Q: How can a small helical binder suit a surface where greasy leucine, isoleucine and phenylalanine side chains lie among charges and exposed backbone? That is the problem posed by this site on a phage tail assembly chaperone from Cystobacterineae.

The target sequence is: MSLSRGATALHSVTSDTAAQEHRMSNKHKLLAKNRKVAKTIEIDGVKVDIIKPTMGDRLSLIEQARQAGDMNEKNEPTGERGGARLLARIAVCVIHDSETKHPMFSVNDVDELLHESWLEEFAADLSEVFNVSAEKMRGK

The starting minibinder, 80 residues long, is: SGMTLFEALQRAIREAREAVAALGLPPVSDAQVAFFLLGPYLTSSLAIELDSPETAEDALERMREWGRRFVERERERARQ

A: Any polar group that loses its water at the interface needs a new partner, so both shape and chemistry count. All structures and mutation effects here come from computational prediction, not measurement.

Q: In the binder's first helix, L5 rests on target V132 and M137, and F6 on target A124, S127, E128 and N131. Tell me if L5R+F6D compromises binding.

A: Yes, predicted binding is severely compromised, and no reliable bound arrangement emerges. Charges probably suit these packed positions poorly, though the effects of the two mutations can't be separated.

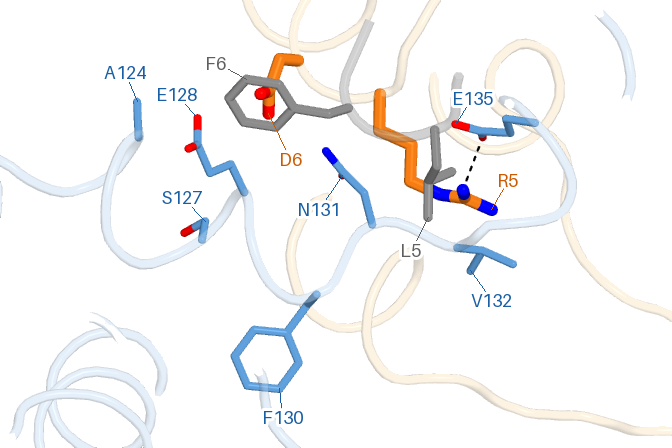
L5R+F6D is shown near target S127, E128, N131 and V132, with old side chains gray, new ones orange and target residues blue. Each close-up shows one of several predicted models, with close polar atoms joined by dashes; some don't hold up in repeat predictions, and the text doesn't count them.

Q: P40, in the binder's second helix, lies against target P77. Is P40V likely to be harmful to binding?

A: No, it is predicted to be beneficial, and it carries forward. V40 only grazes target N75, but binder F36 and L38 gain contacts with target P77 and L86, respectively, while some polar links come and go. Replacing proline restores a backbone NH, which may let the helix settle better.

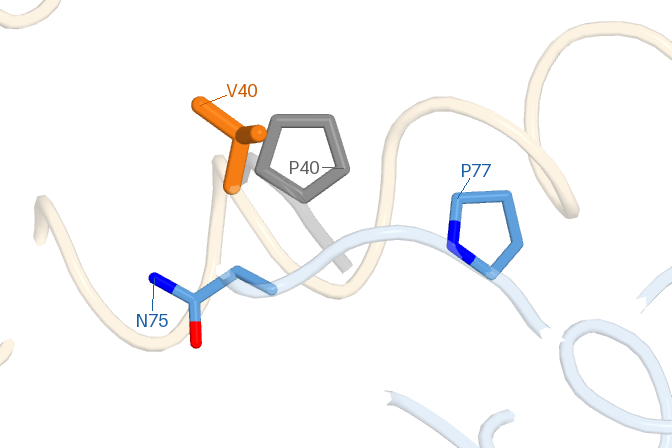
P40V is shown with target N75 and P77.

Q: Binder L42, on the same helix, nestles against target L86, I90 and F130. Claim: the L42E variant binds better than the best design so far. Agree or disagree?

A: Disagree; it is predicted to bind far worse, with no convincing placement on the target. A carboxylate would probably shed water in this nonpolar patch without finding a compensating partner.

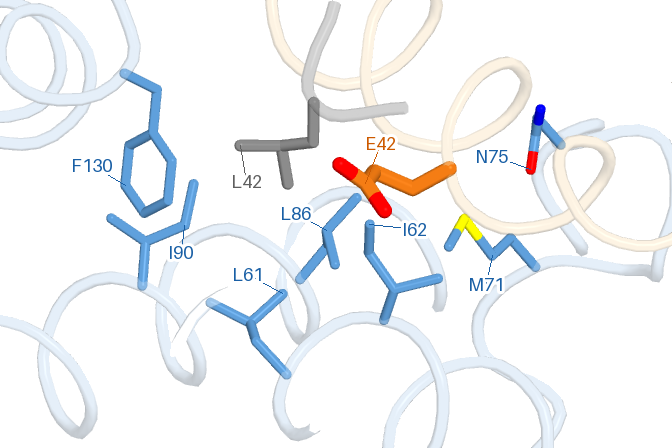
L42E is laid onto the earlier design's pose beside target L86, I90 and F130.

Q: In the binder's third helix, A56 touches target M137, and W66 lies on target E76 and P77. Tell me if A56V+W66Q compromises binding.

A: It doesn't; it strengthens predicted binding, and both mutations join P40V. Q66 hydrogen-bonds to target E76, while V56 only brushes target M137. An amide may suit that acidic loop residue better than a bulky indole, but neither mutation can take the credit alone.

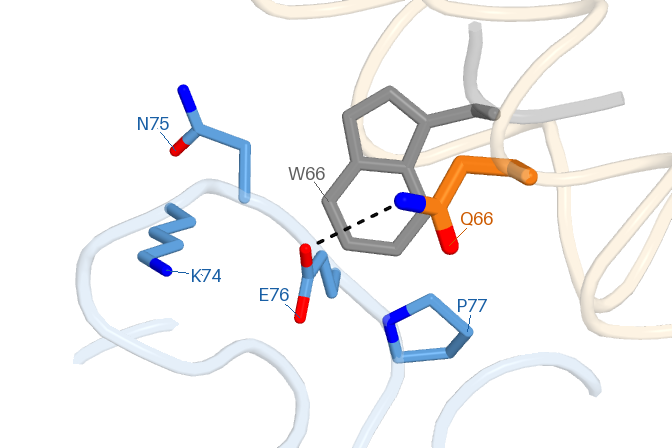
W66Q is shown with target K74, N75, E76 and P77.

Q: L46, in the binder's second helix, meets target L59 and I62. Is L46F likely to harm binding?

A: Yes, it is predicted to be harmful, so leucine stays. The ring keeps both partners and adds target R58, so the contacts alone don't explain the decline. Perhaps a rigid aromatic fits this helix surface less comfortably.

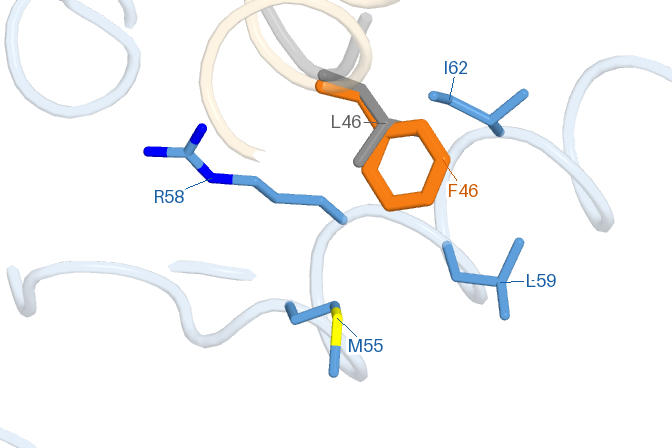
L46F is shown against target M55, R58, L59 and I62.

Q: Binder F6 covers target A124, S127, E128 and N131, and binder Q66 hydrogen-bonds to target E76. Claim: F6N+Q66Y improves on the best design so far. Agree or disagree?

A: Disagree; modelled binding is far worse. N6 retains only target N131, while Y66 touches target E76 and hydrogen-bonds to the backbone of target K74. Losing the phenyl ring's packing is a plausible cause, although Q66Y may contribute.

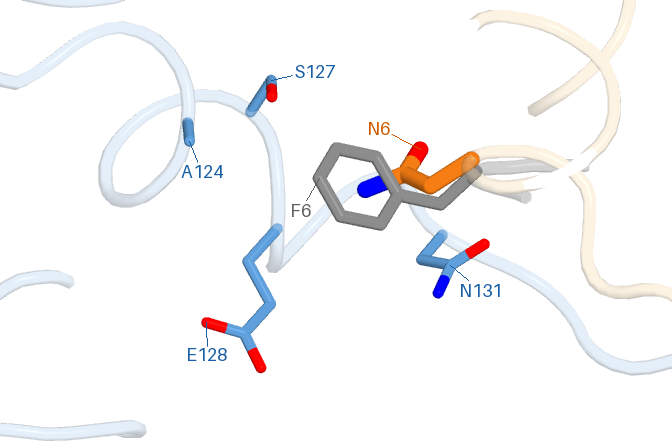
F6N is shown with target A124, S127, E128 and N131.

Q: G39, in the binder's second helix, makes only glancing contact with target M71, N75 and L86. Tell me if G39L compromises binding.

A: Yes, it is predicted to do so badly, leaving no dependable model of the complex. Glycine may let the helix approach the target more closely than a leucine side chain allows.

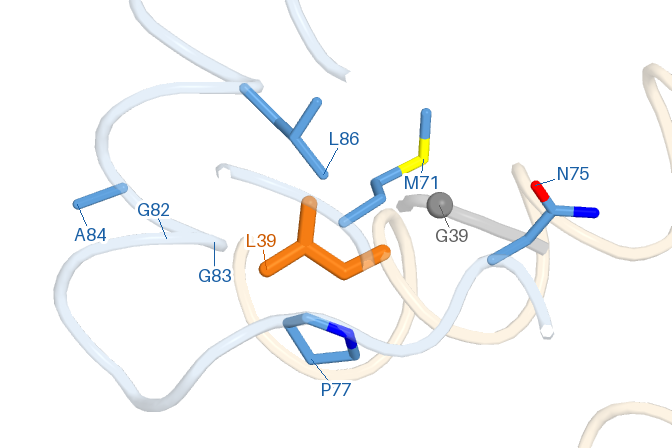
G39L is laid onto the earlier design's pose near target M71, N75, P77 and L86.

Q: Binder L5 touches target V132 and forms a backbone hydrogen bond with target N131. F36, in the binder's second helix, meets target P77 and E80. Is L5V+F36L likely to be harmful?

A: No, it is predicted to be neutral, and the pair isn't kept. V5 preserves both interactions and L36 still reaches target P77, though a few other contacts lapse. Smaller hydrophobic side chains seem adequate here.

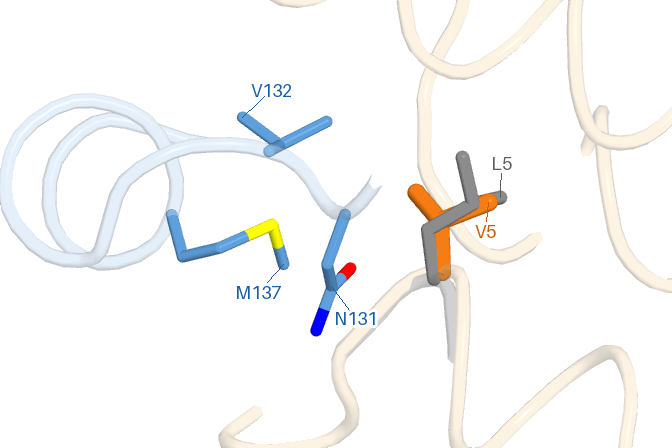
L5V is shown with target N131, V132 and M137.

Q: Take binder F6 alone, with its ring across target A124, S127, E128 and N131. Claim: F6K makes a better binder than the best design so far. Agree or disagree?

A: Disagree; it is expected to bind far worse. K6 forms a salt bridge with target E128 and keeps N131, but leaves A124 and S127. An exposed ion pair apparently can't replace the ring's broad packing, consistent with the design containing F6N.

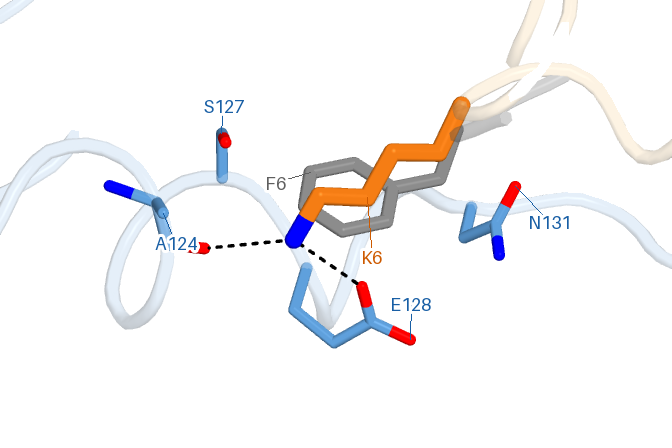
F6K is shown beside target A124, S127, E128 and N131.

Q: F35, in the binder's second helix, contacts target G83, A84, L87 and E120, while binder Q66 hydrogen-bonds to target E76. Tell me if F35V+Q66K compromises binding.

A: No, predicted binding is intact but about the same, so the pair is left behind. V35 keeps all those partners except target E120, and K66 forms a salt bridge with target E76. Both mutations may be tolerated, or their effects may cancel.

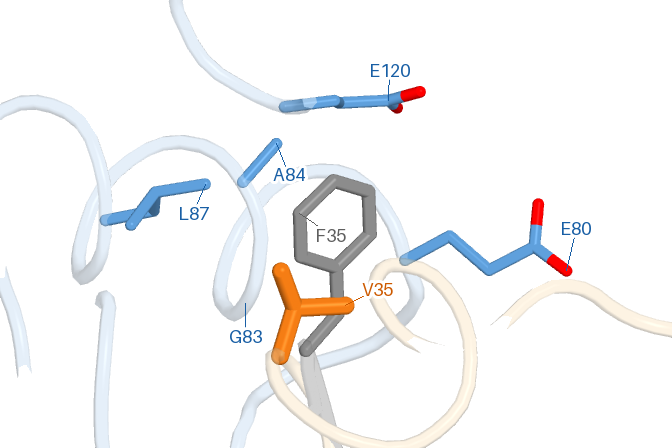
F35V is shown with target G83, A84, L87 and E120.

Q: Binder L5 sits against target N131 and V132, and R73, in the binder's third helix, pairs with target E80. Is L5E+R73H likely to be harmful?

A: Yes, it is predicted to be very harmful, and the binder can't be placed with confidence. Both designs with a charge at position 5 fare badly while the one with valine holds up, suggesting a need for nonpolar character. Each carries a second mutation, however.

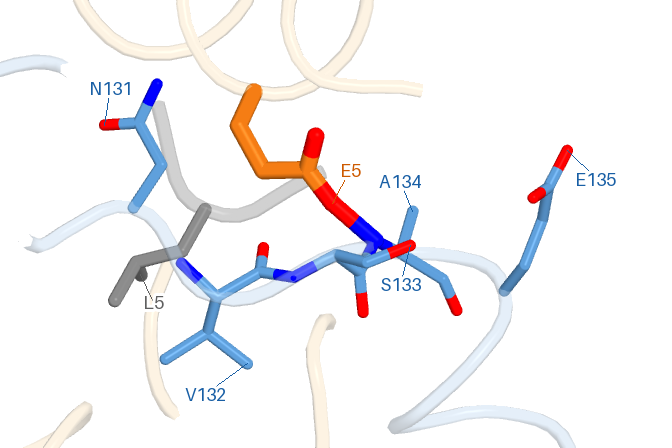
L5E is shown near target N131, V132, S133 and E135.

Q: Consider just that salt bridge from binder R73 to target E80. Claim: the R73K variant binds better than the best design so far. Agree or disagree?

A: Disagree; computed binding is about equal, and arginine stays. K73 loses the bridge and merely skims target G79, so that ion pair probably contributes little.

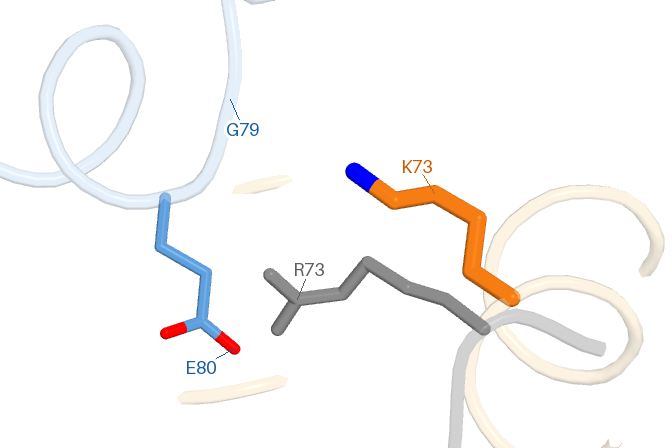
R73K is shown with target G79 and E80.

Q: T43, in the binder's second helix, touches target I62 and M71 and hydrogen-bonds to target N75. Binder S52, in a loop, just reaches target K140. Tell me if T43D+S52D compromises binding.

A: Yes, modelled binding is weaker. D43 keeps the hydrogen bond and gains a salt bridge to target R66, but loses target I62 and M71, while D52 has no consistent partner. The lost nonpolar packing may outweigh the new ion pair, though either mutation could be responsible.

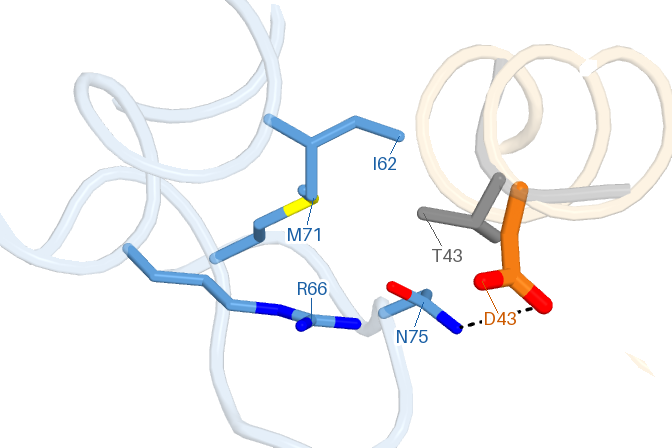
T43D is shown among target I62, R66, M71 and N75.

Q: Binder D51, in that same loop, forms a salt bridge with target K136, as binder R73 does with target E80. Is D51Y+R73F likely to harm binding?

A: Yes, harm is predicted. Y51 finds no lasting contact, and F73 scarcely meets target E80. Since R73K loses its bridge without evident cost, suspicion leans toward position 51, but a phenyl ring at 73 could carry its own penalty.

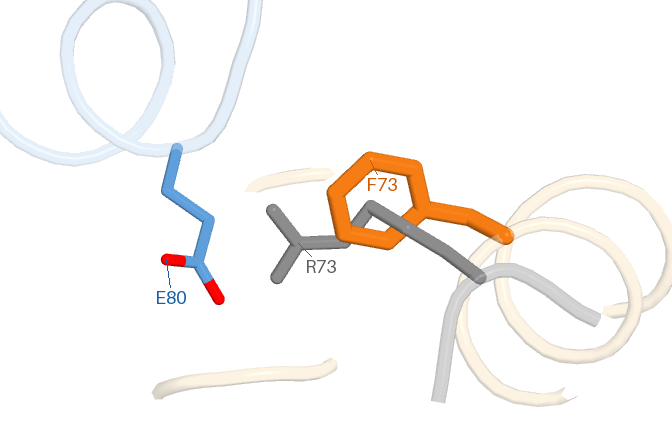
R73F is shown beside target E80.

Q: Binder G39 lightly touches target M71, N75 and L86, and binder E54, in a loop, grazes target M137. Claim: G39I+E54W beats the best design so far. Agree or disagree?

A: Disagree; predicted binding is far worse. I39 presses on target M71, N75, E76, P77 and L86, but binder F36 loses target P77 and E80, and binder T43 loses target I62. W54 only brushes target K140. Bulk at 39 probably wedges the surfaces apart, which would also fit G39L, though E54W may share the blame.

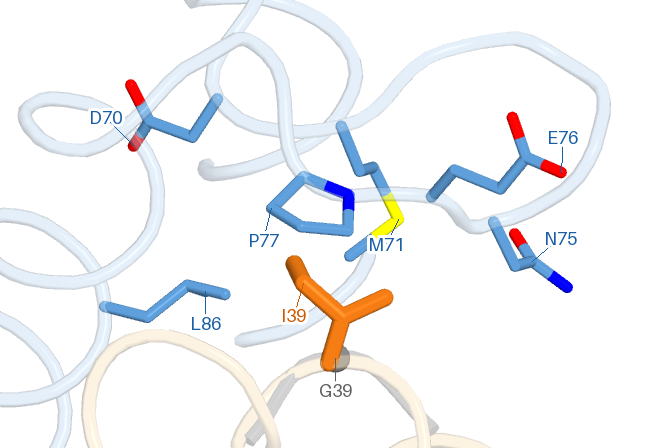
G39I is shown with target M71, N75, E76, P77 and L86.

Q: I48, in the binder's second helix, leans on target V132 and M137. Tell me if I48D compromises binding.

A: Yes, expected binding drops sharply, and no trustworthy bound structure results. Aspartate likely removes hydrophobic packing and puts a charge against two nonpolar side chains.

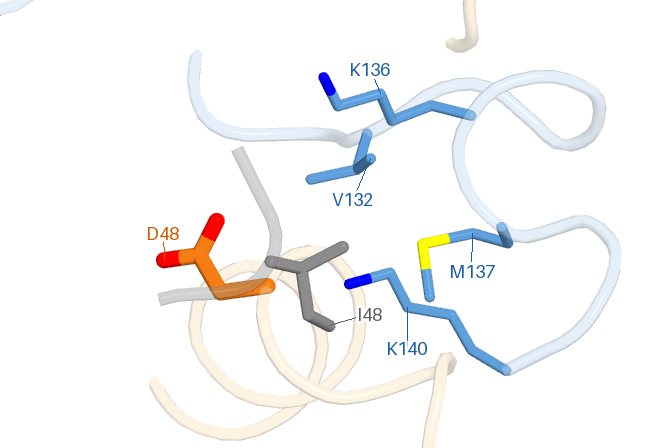
I48D is laid onto the earlier design's pose near target V132, K136, M137 and K140.

Q: Binder F35 lies across target G83, A84, L87 and E120. Is F35I likely to be harmful to binding?

A: No, it is predicted to be beneficial, and it is kept. I35 touches only target G83 and A84, and binder L38 loses target L86, so the contacts don't explain the gain. Isoleucine may fit more neatly against these small residues. The similar valine brings no gain, but it comes paired with Q66K.

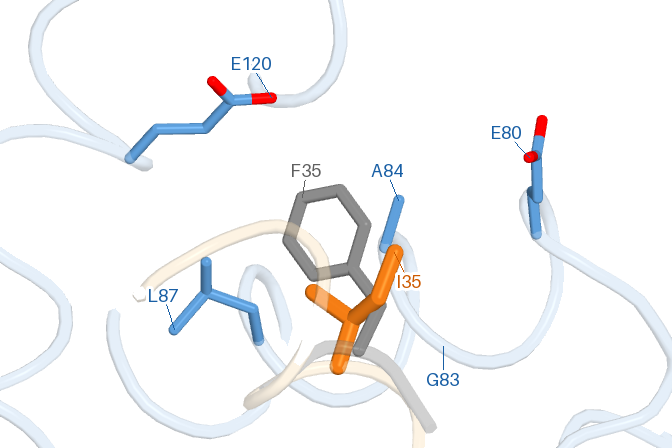
F35I is shown with target G83, A84, L87 and E120.

Q: Which design is best overall?

A: The one carrying F35I+P40V+A56V+W66Q, which is predicted to bind far better than the start and has a confidently modelled interface.

Its sequence is: SGMTLFEALQRAIREAREAVAALGLPPVSDAQVAIFLLGVYLTSSLAIELDSPETVEDALERMREQGRRFVERERERARQ

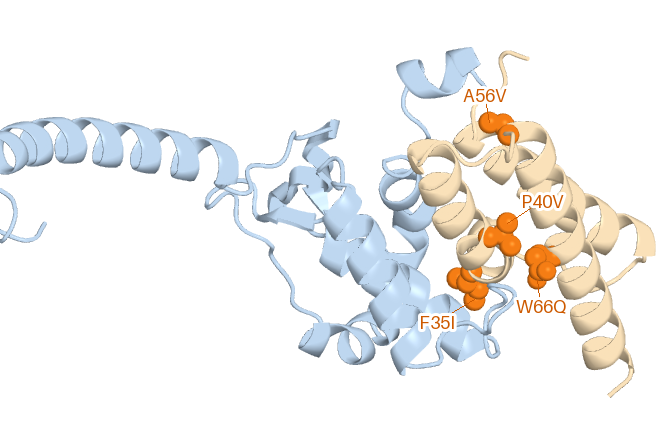
The whole final complex is shown with the target pale blue, the binder pale orange and the side chains that differ from the start as orange spheres.

Q: What does this target want from a binder?

A: The predictions favor a nonpolar face on the binder's second helix: L38 and L42 against target L87, I90 and F130, leucine rather than phenylalanine at 46, and I48 against target V132. Along that helix they prefer isoleucine to phenylalanine at 35, valine to proline at 40, and glycine to bulky residues at 39. On the first helix they favor aromatic F6 and, less certainly, a nonpolar side chain at 5.

Around this core, the modelled polar links include binder Y41 and S45 to the target's backbone, T43 to target N75, D51 to target K136 and Q66 to target E76, though their individual worth is unresolved. The predictions argue against charges at binder positions 6, 42, 48 and probably 5, against crowding position 39, and against giving up hydrophobic packing to gain a salt bridge.